# Designing a minibinder for an Elizabethkingia DUF4348 protein

The target is a DUF4348 domain-containing protein from Elizabethkingia, possibly just one domain of it.

Target sequence: MKFLNLLFIPFILAGCSQRDENSTYSEEFQKYTGSYKIISYMSDLAVDLNNDKILSNELVDEIYILKNNQTFLDIIQNKSQNNIKLISMFLPKTHITYEYPSSPEGAVQDFSRYGFLSELEFNPDTFHLMKNKYIENGTIDNVEYNKTVLIDKQIKIINSKQLQAFVVKEYFDFNTKSWKALNIKIIFEKMY

Starting binder, a helical protein of 64 residues: MREEVERLLEEFDMTPEHLLSLVEEGLIDRERLIIFMAGMVGPDKSEEDVDYDEVVEEIRELAG

Predicted structure:
Amino acid sequence: MKFLNLLFIPFILAGCSQRDENSTYSEEFQKYTGSYKIISYMSDLAVDLNNDKILSNELVDEIYILKNNQTFLDIIQNKSQNNIKLISMFLPKTHITYEYPSSPEGAVQDFSRYGFLSELEFNPDTFHLMKNKYIENGTIDNVEYNKTVLIDKQIKIINSKQLQAFVVKEYFDFNTKSWKALNIKIIFEKMY
Amino acid sequence: MREEVERLLEEFDMTPEHLLSLVEEGLIDRERLIIFMAGMVGPDKSEEDVDYDEVVEEIRELAG
């Protein structure tokens, strides 16, 4: 054999009476537990989110908190609570600060982490979320807003360290001076 | 702080006992709990506006 194809779904048999395939799935899930950073935040539209006059589809270049090796996703199994499988997800929440009249170049966009915790189902190639949306609360110029973030419930398992998600999320585009609903492909990478 | 923790529990569809379990077992650490609570304390608030010890105490009180 000139090429070795490594199908990495290991079955670990302990030699006890625990030959249940559900037990094997629980052990397989443990490979994915941990904390993940965002390494790609790819928009369908090129936008200017940091007011530098440069349009980008890769929003890691536009949203500075994505470069800080911060956690944006956790995969958790709570063994003491009936082996419940949980996901936390955070995405950048916009804060807009206006510097006018002291700077006619105007507003800057700042960001914080905003997110949720939910149950998930583990499937061979995906995590299936119990949520397809959440409401992001914020303020702009002391006016409250509530914006819906849409989440594709199927998170794709790319490999042992990387997950892919799709969301629809609004961001303020300084190029058009308007809020844009962006279709965003997210790549999460395990840190630990 | 009670209202904010109750809002969190409703958003997560979770009992106080389960949330306390996650916190005490370190499955949700201090940083994550603060981030979650920052979203509940107000739309103009941030992580610095969250008193972690008050949050944990309130979770314990709700759990009984």

The site lies mostly on the target's strands, where nonpolar Ile76, Leu86, Phe90, Phe116 and Leu117 mix with polar Asp74, Asn78, Ser88 and Arg113. All structures and outcomes here come from computation, with nothing measured in a laboratory.

Every edit is in the binder, and each mutant is compared with the parent sequence, meaning the best design so far.

## Mutant 1

Problem: Binder Leu22, in helix 2, packs against target Asn78 and Leu86. Rate p.Leu22Asp as positive, negative or null for predicted affinity.

Solution: Strongly negative, most likely. No reliable bound structure emerges, and the edit is dropped. Aspartate probably loses the nonpolar packing while placing a charge where water is scarce.

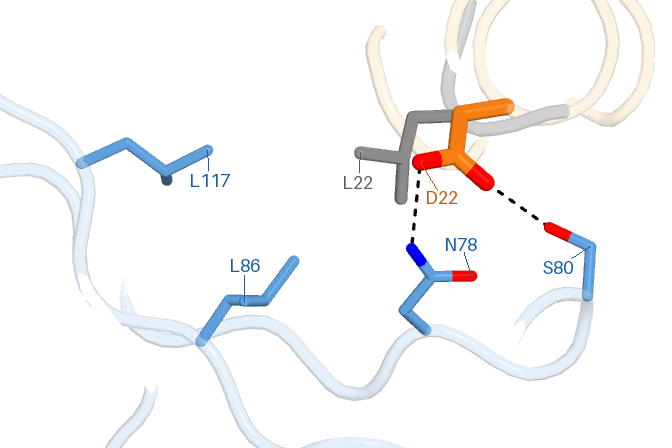
p.Leu22Asp near target Asn78 and Leu86, with the old side chain gray, the new one orange and target residues blue. In every panel, a dashed line is a polar contact in that particular model; the description keeps to bonds found in a majority of the models.

## Mutant 2

Problem: In binder helix 3, Arg32 forms a salt bridge with target Asp74, hydrogen-bonds to Ser35 and Thr71, and touches Phe90. Binder Phe36 rests on target Ser88, Phe90, Phe116 and Leu117. Is predicted binding weaker or stronger with p.Arg32Gln and p.Phe36Trp?

Solution: Stronger in the prediction, so both edits enter the parent sequence. Gln32 hydrogen-bonds to target Asp74 and Ser88 and still touches Phe90, while Trp36 packs on Phe90 and Leu117. Binder Ser21 and Ile35 gain contacts with target Ser80 and Tyr114, respectively. The compact amide and broader ring may each fit better, but their effects cannot be separated here.

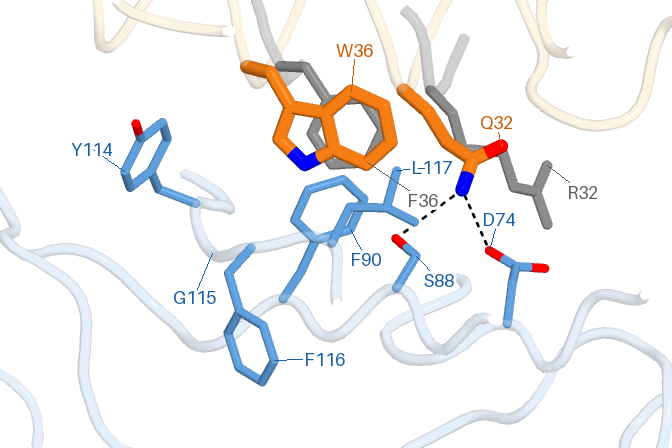
p.Arg32Gln and p.Phe36Trp among target Asp74, Ser88, Phe90, Phe116 and Leu117.

## Mutant 3

Problem: Binder Leu22 touches target Asn78 and Leu86, and binder Ile35, in helix 3, touches target Phe90, Arg113 and Tyr114. Should I expect p.Leu22Phe with p.Ile35Ala to leave binding intact or change it?

Solution: Expect a change, much for the worse. The model cannot place this mutant with confidence, and the parent sequence stands. Phenylalanine may crowd its site, alanine may leave a gap, or both.

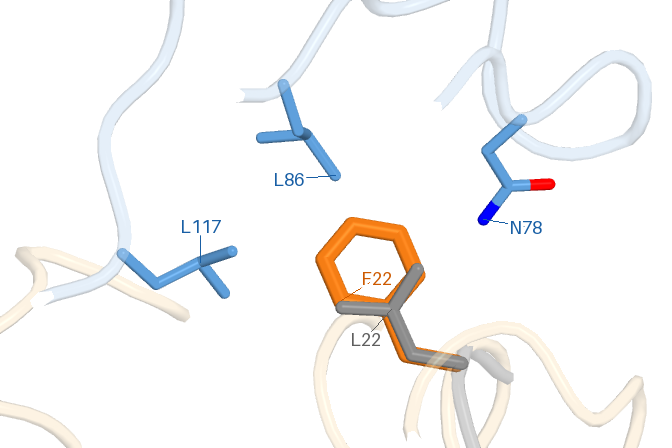
p.Leu22Phe, overlaid on the parent's pose, near target Asn78, Leu86 and Leu117.

## Mutant 4

Problem: Binder Leu27, in the loop after helix 2, lies against target Ile76 and Asn78. How would p.Leu27Glu change the modelled engagement with the target?

Solution: It greatly weakens modelled engagement and is discarded. Glu27 reaches the same residues, but a carboxylate is probably a poor partner for nonpolar Ile76. Binder Met40 gains a contact with target Tyr114, while binder His18 and Ser21 lose some packing and binder Glu11 loses its salt bridge to target Lys131.

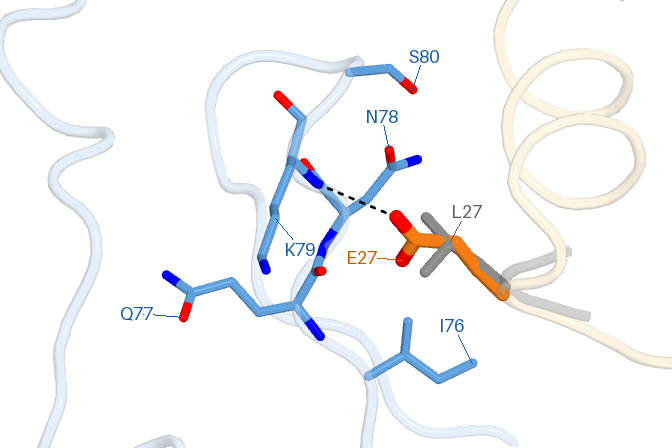
p.Leu27Glu beside target Ile76, Gln77 and Asn78.

## Mutant 5

Problem: Binder Phe12, in helix 1, packs against target Phe116 and Leu117. Does p.Phe12Glu tend to improve or spoil predicted binding?

Solution: It spoils predicted binding badly, leaving no dependable pose, and is not kept. A charged side chain presumably cannot replace an aromatic ring on this hydrophobic patch.

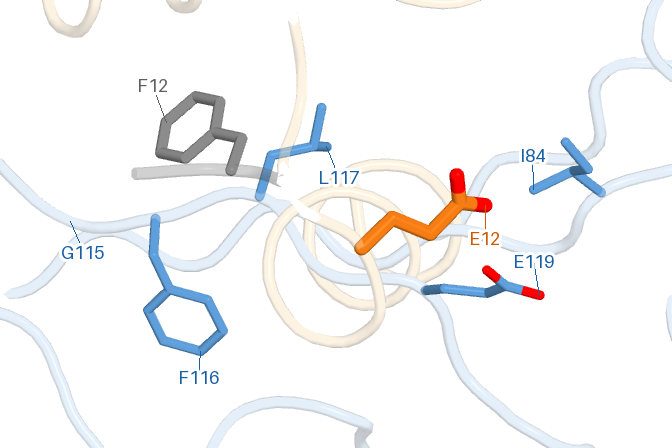
p.Phe12Glu, overlaid on the parent's pose, near target Phe116, Leu117 and Glu119.

## Mutant 6

Problem: Binder Glu31, in helix 3, forms a salt bridge with target Arg113. Rate p.Glu31Gln as positive, negative or null for predicted affinity.

Solution: Most likely negative, by a wide margin, so Glu31 stays. Gln31 only grazes Arg113, and binder Glu11, His18 and Ser21 also lose interactions. Because glutamine has nearly the same shape as glutamate, the negative charge appears to be what matters.

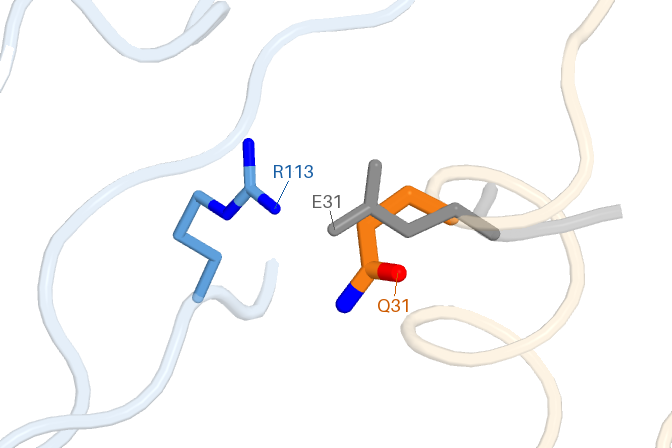
p.Glu31Gln next to target Arg113.

## Mutant 7

Problem: Binder Trp36 lies on target Phe90 and Leu117. Is predicted binding weaker or stronger with p.Trp36Val?

Solution: Much weaker, by prediction. No trustworthy complex is found, and Trp36 is retained. Valine is hydrophobic but probably too short to span this surface.

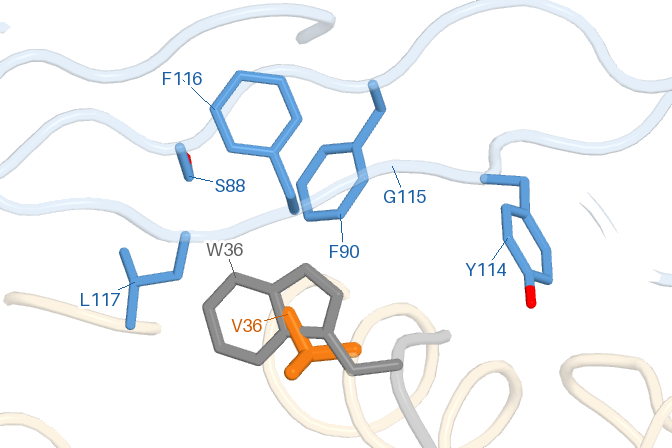
p.Trp36Val facing target Phe90, Phe116 and Leu117.

## Mutant 8

Problem: Binder His18, in helix 2, touches target Gln81, Ile84 and Leu86. Binder Gln32 hydrogen-bonds to target Asp74 and Ser88 and touches Phe90. Should I expect p.His18Glu with p.Gln32Lys to leave binding intact or change it?

Solution: Expect a change for the worse; neither edit is kept. Glu18 hardly reaches Gln81. Lys32 still touches Phe90 and forms a salt bridge with Asp74, but the hydrogen bond to Ser88 is gone. Lost packing at 18 or lost bonding at 32 may outweigh the new charge pair.

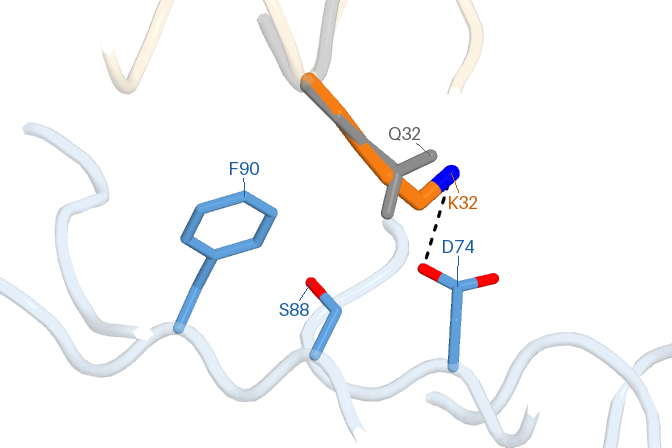
p.Gln32Lys with target Asp74, Ser88 and Phe90.

## Mutant 9

Problem: Binder Leu22 contacts target Asn78 and Leu86, while binder Pro43, in the loop after helix 3, rests on target Glu144. How would p.Leu22Phe with p.Pro43Asp change modelled engagement?

Solution: The pair sharply weakens modelled engagement, yields no credible pose and is set aside. Aspartate could repel Glu144 or loosen the loop. However, p.Leu22Phe also appears in mutant 3 and could account for both results, though it is never tested alone.

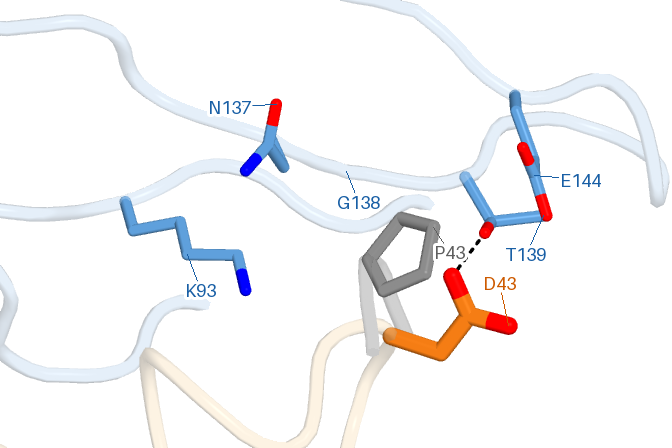
p.Pro43Asp near target Asn137, Gly138, Thr139 and Glu144.

## Mutant 10

Problem: Binder Leu27 packs on target Ile76 and Asn78, whereas the binder's loop residue Asp44 has no consistent partner on the target. Do p.Leu27Ile and p.Asp44Ser together tend to improve or spoil predicted binding?

Solution: They spoil it severely in the prediction, with no convincing placement, so the parent sequence is unchanged. Isoleucine branches closer to the backbone and may not fit where leucine does. Alternatively, Asp44 may support the binder's own loop.

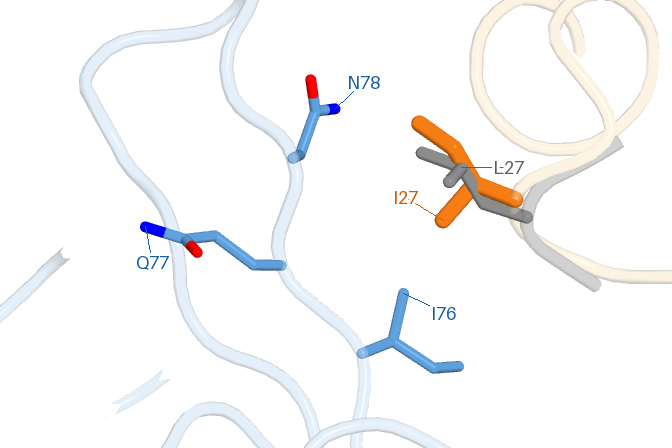
p.Leu27Ile alongside target Ile76, Gln77 and Asn78.

## Mutant 11

Problem: Binder His18 sits against target Gln81, Ile84 and Leu86. Rate p.His18Ile as positive, negative or null for predicted affinity.

Solution: Positive, most likely, and the edit joins the parent sequence. Ile18 packs on Gln81. Elsewhere, binder Trp36 gains target Phe116, and the backbone of binder Pro43 hydrogen-bonds to target Thr139. A nonpolar residue may seat the binder better, although the contacts at 18 alone do not explain the gain.

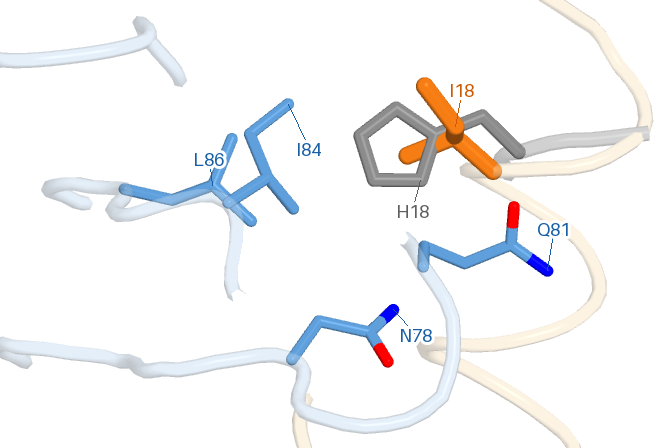
p.His18Ile among target Asn78, Gln81, Ile84 and Leu86.

## Mutant 12

Problem: With Ile18 in place, binder Trp36 covers target Phe90, Phe116 and Leu117. Is predicted binding weaker or stronger with p.Trp36Val in this background?

Solution: Far weaker in the model, so Trp36 stays. Val36 keeps only Phe90. Binder Ile28 picks up target Leu117, but this apparently cannot make up for the missing ring.

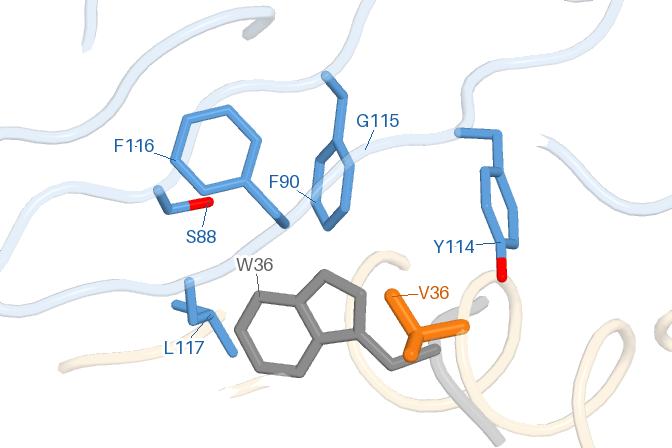
p.Trp36Val opposite target Phe90, Phe116 and Leu117.

## Mutant 13

Problem: Binder Trp36 has the same target partners: Phe90, Phe116 and Leu117. Should I expect p.Trp36Phe, which restores the starting residue, to leave binding intact or change it?

Solution: Expect a change for the worse, though milder than with valine; the edit is dropped. Phe36 keeps those partners, but the salt bridge from binder Glu11 to target Lys131 and the hydrogen bond from binder Pro43 to target Thr139 disappear. Tryptophan's larger ring probably fills the site better, which suggests it contributes to the gain in mutant 2.

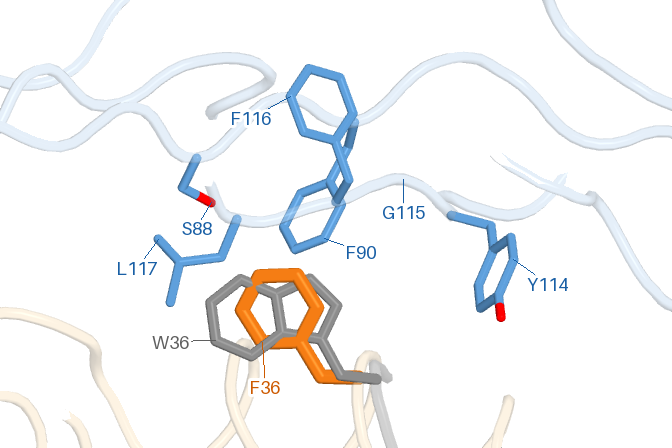
p.Trp36Phe against target Phe90, Phe116 and Leu117.

## Mutant 14

Problem: Binder Val41, in helix 3, makes no lasting contact with the target. How would p.Val41Met change modelled engagement?

Solution: It strengthens modelled engagement and is carried forward. Met41 also stays clear of the target. Binder Pro43 loses its hydrogen bond to target Thr139, and binder Asp44 approaches the like-charged target Glu144, so the contacts do not explain the gain. Methionine favors helices more than valine does and may help indirectly.

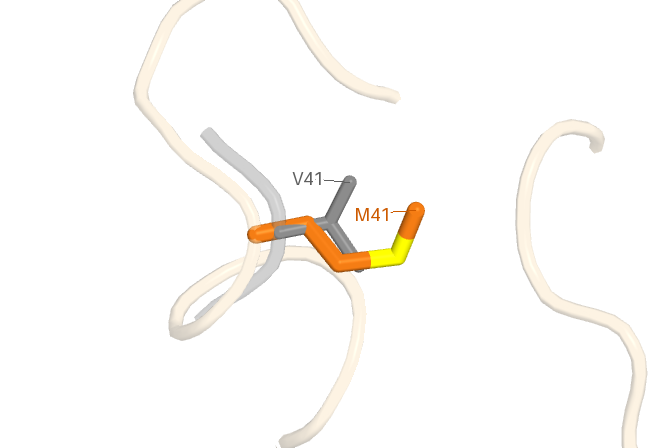
p.Val41Met, with no target residue close enough to be drawn.

## Mutant 15

Problem: Binder Ile28, in the loop before helix 3, only brushes target Ile76. Does p.Ile28Thr tend to improve or spoil predicted binding?

Solution: It tends to spoil predicted binding, and Ile28 remains. Thr28 has no persistent target contact. Binder Met14 gains packing, but binder Glu11, Gln32 and Trp36 lose their links to target Lys131, Ser88 and Phe116, respectively. Isoleucine may therefore help hold other interface residues in position.

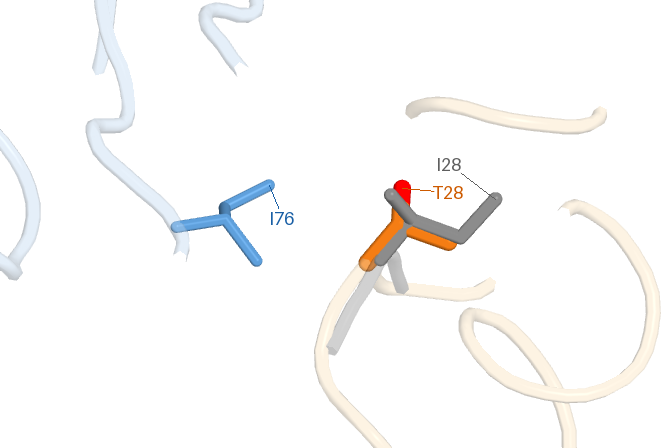
p.Ile28Thr near target Ile76.

## Mutant 16

Problem: Binder Phe12 and Trp36 both pack on target Phe116 and Leu117, and Trp36 also reaches Phe90. Rate p.Phe12Ser with p.Trp36Asn as positive, negative or null for predicted affinity.

Solution: Heavily negative, most likely; neither edit is adopted. Ser12 keeps only Leu117 and Asn36 only Phe90, while binder Glu11 and Ile35 also lose interactions. Small polar residues probably leave the hydrophobic patch poorly covered, though each edit's share is unknown.

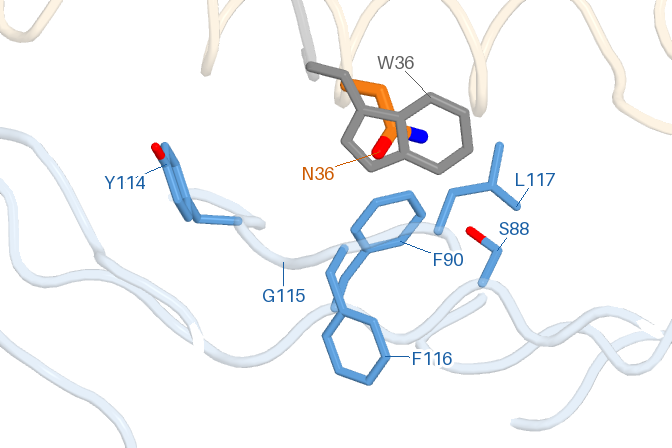
p.Trp36Asn near target Phe90, Phe116 and Leu117.

## What the target wants from a binder

The best design is mutant 14, carrying p.His18Ile, p.Arg32Gln, p.Phe36Trp and p.Val41Met. Its interface is modelled with confidence, and its predicted binding is far better than the starting binder's.

Final sequence: MREEVERLLEEFDMTPEILLSLVEEGLIDREQLIIWMAGMMGPDKSEEDVDYDEVVEEIRELAG

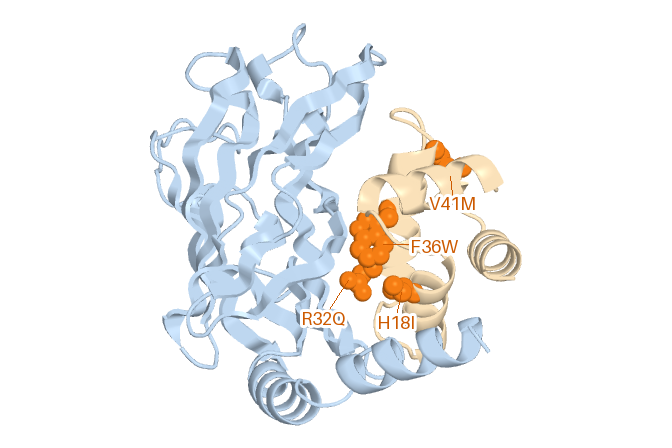
The final complex, with the target pale blue, the binder pale orange and side chains that differ from the start as orange spheres.

The predictions favor large aromatic side chains over target Phe90, Phe116 and Leu117: phenylalanine at binder position 12 and tryptophan at 36. They favor leucine at binder positions 22 and 27, against target Leu86, Ile76 and Asn78, and isoleucine at 18, beside target Gln81 and Ile84. Binder Ile35 adds packing on target Phe90, Arg113 and Tyr114, though it is never changed alone.

Among polar contacts, the predictions favor a negative charge at binder position 31, facing target Arg113. Glutamine at 32 appears to suit target Asp74 and Ser88, but this evidence comes only from paired edits. Binder Ile28 and Met41 are also favored, despite little or no direct contact.

The predictions argue against acidic residues at binder positions 12, 22 and 27, shrinking the side chain at 36, neutralizing 31 and making 28 polar. Phenylalanine at 22 and isoleucine at 27 also deserve caution, although each is tried only alongside another edit.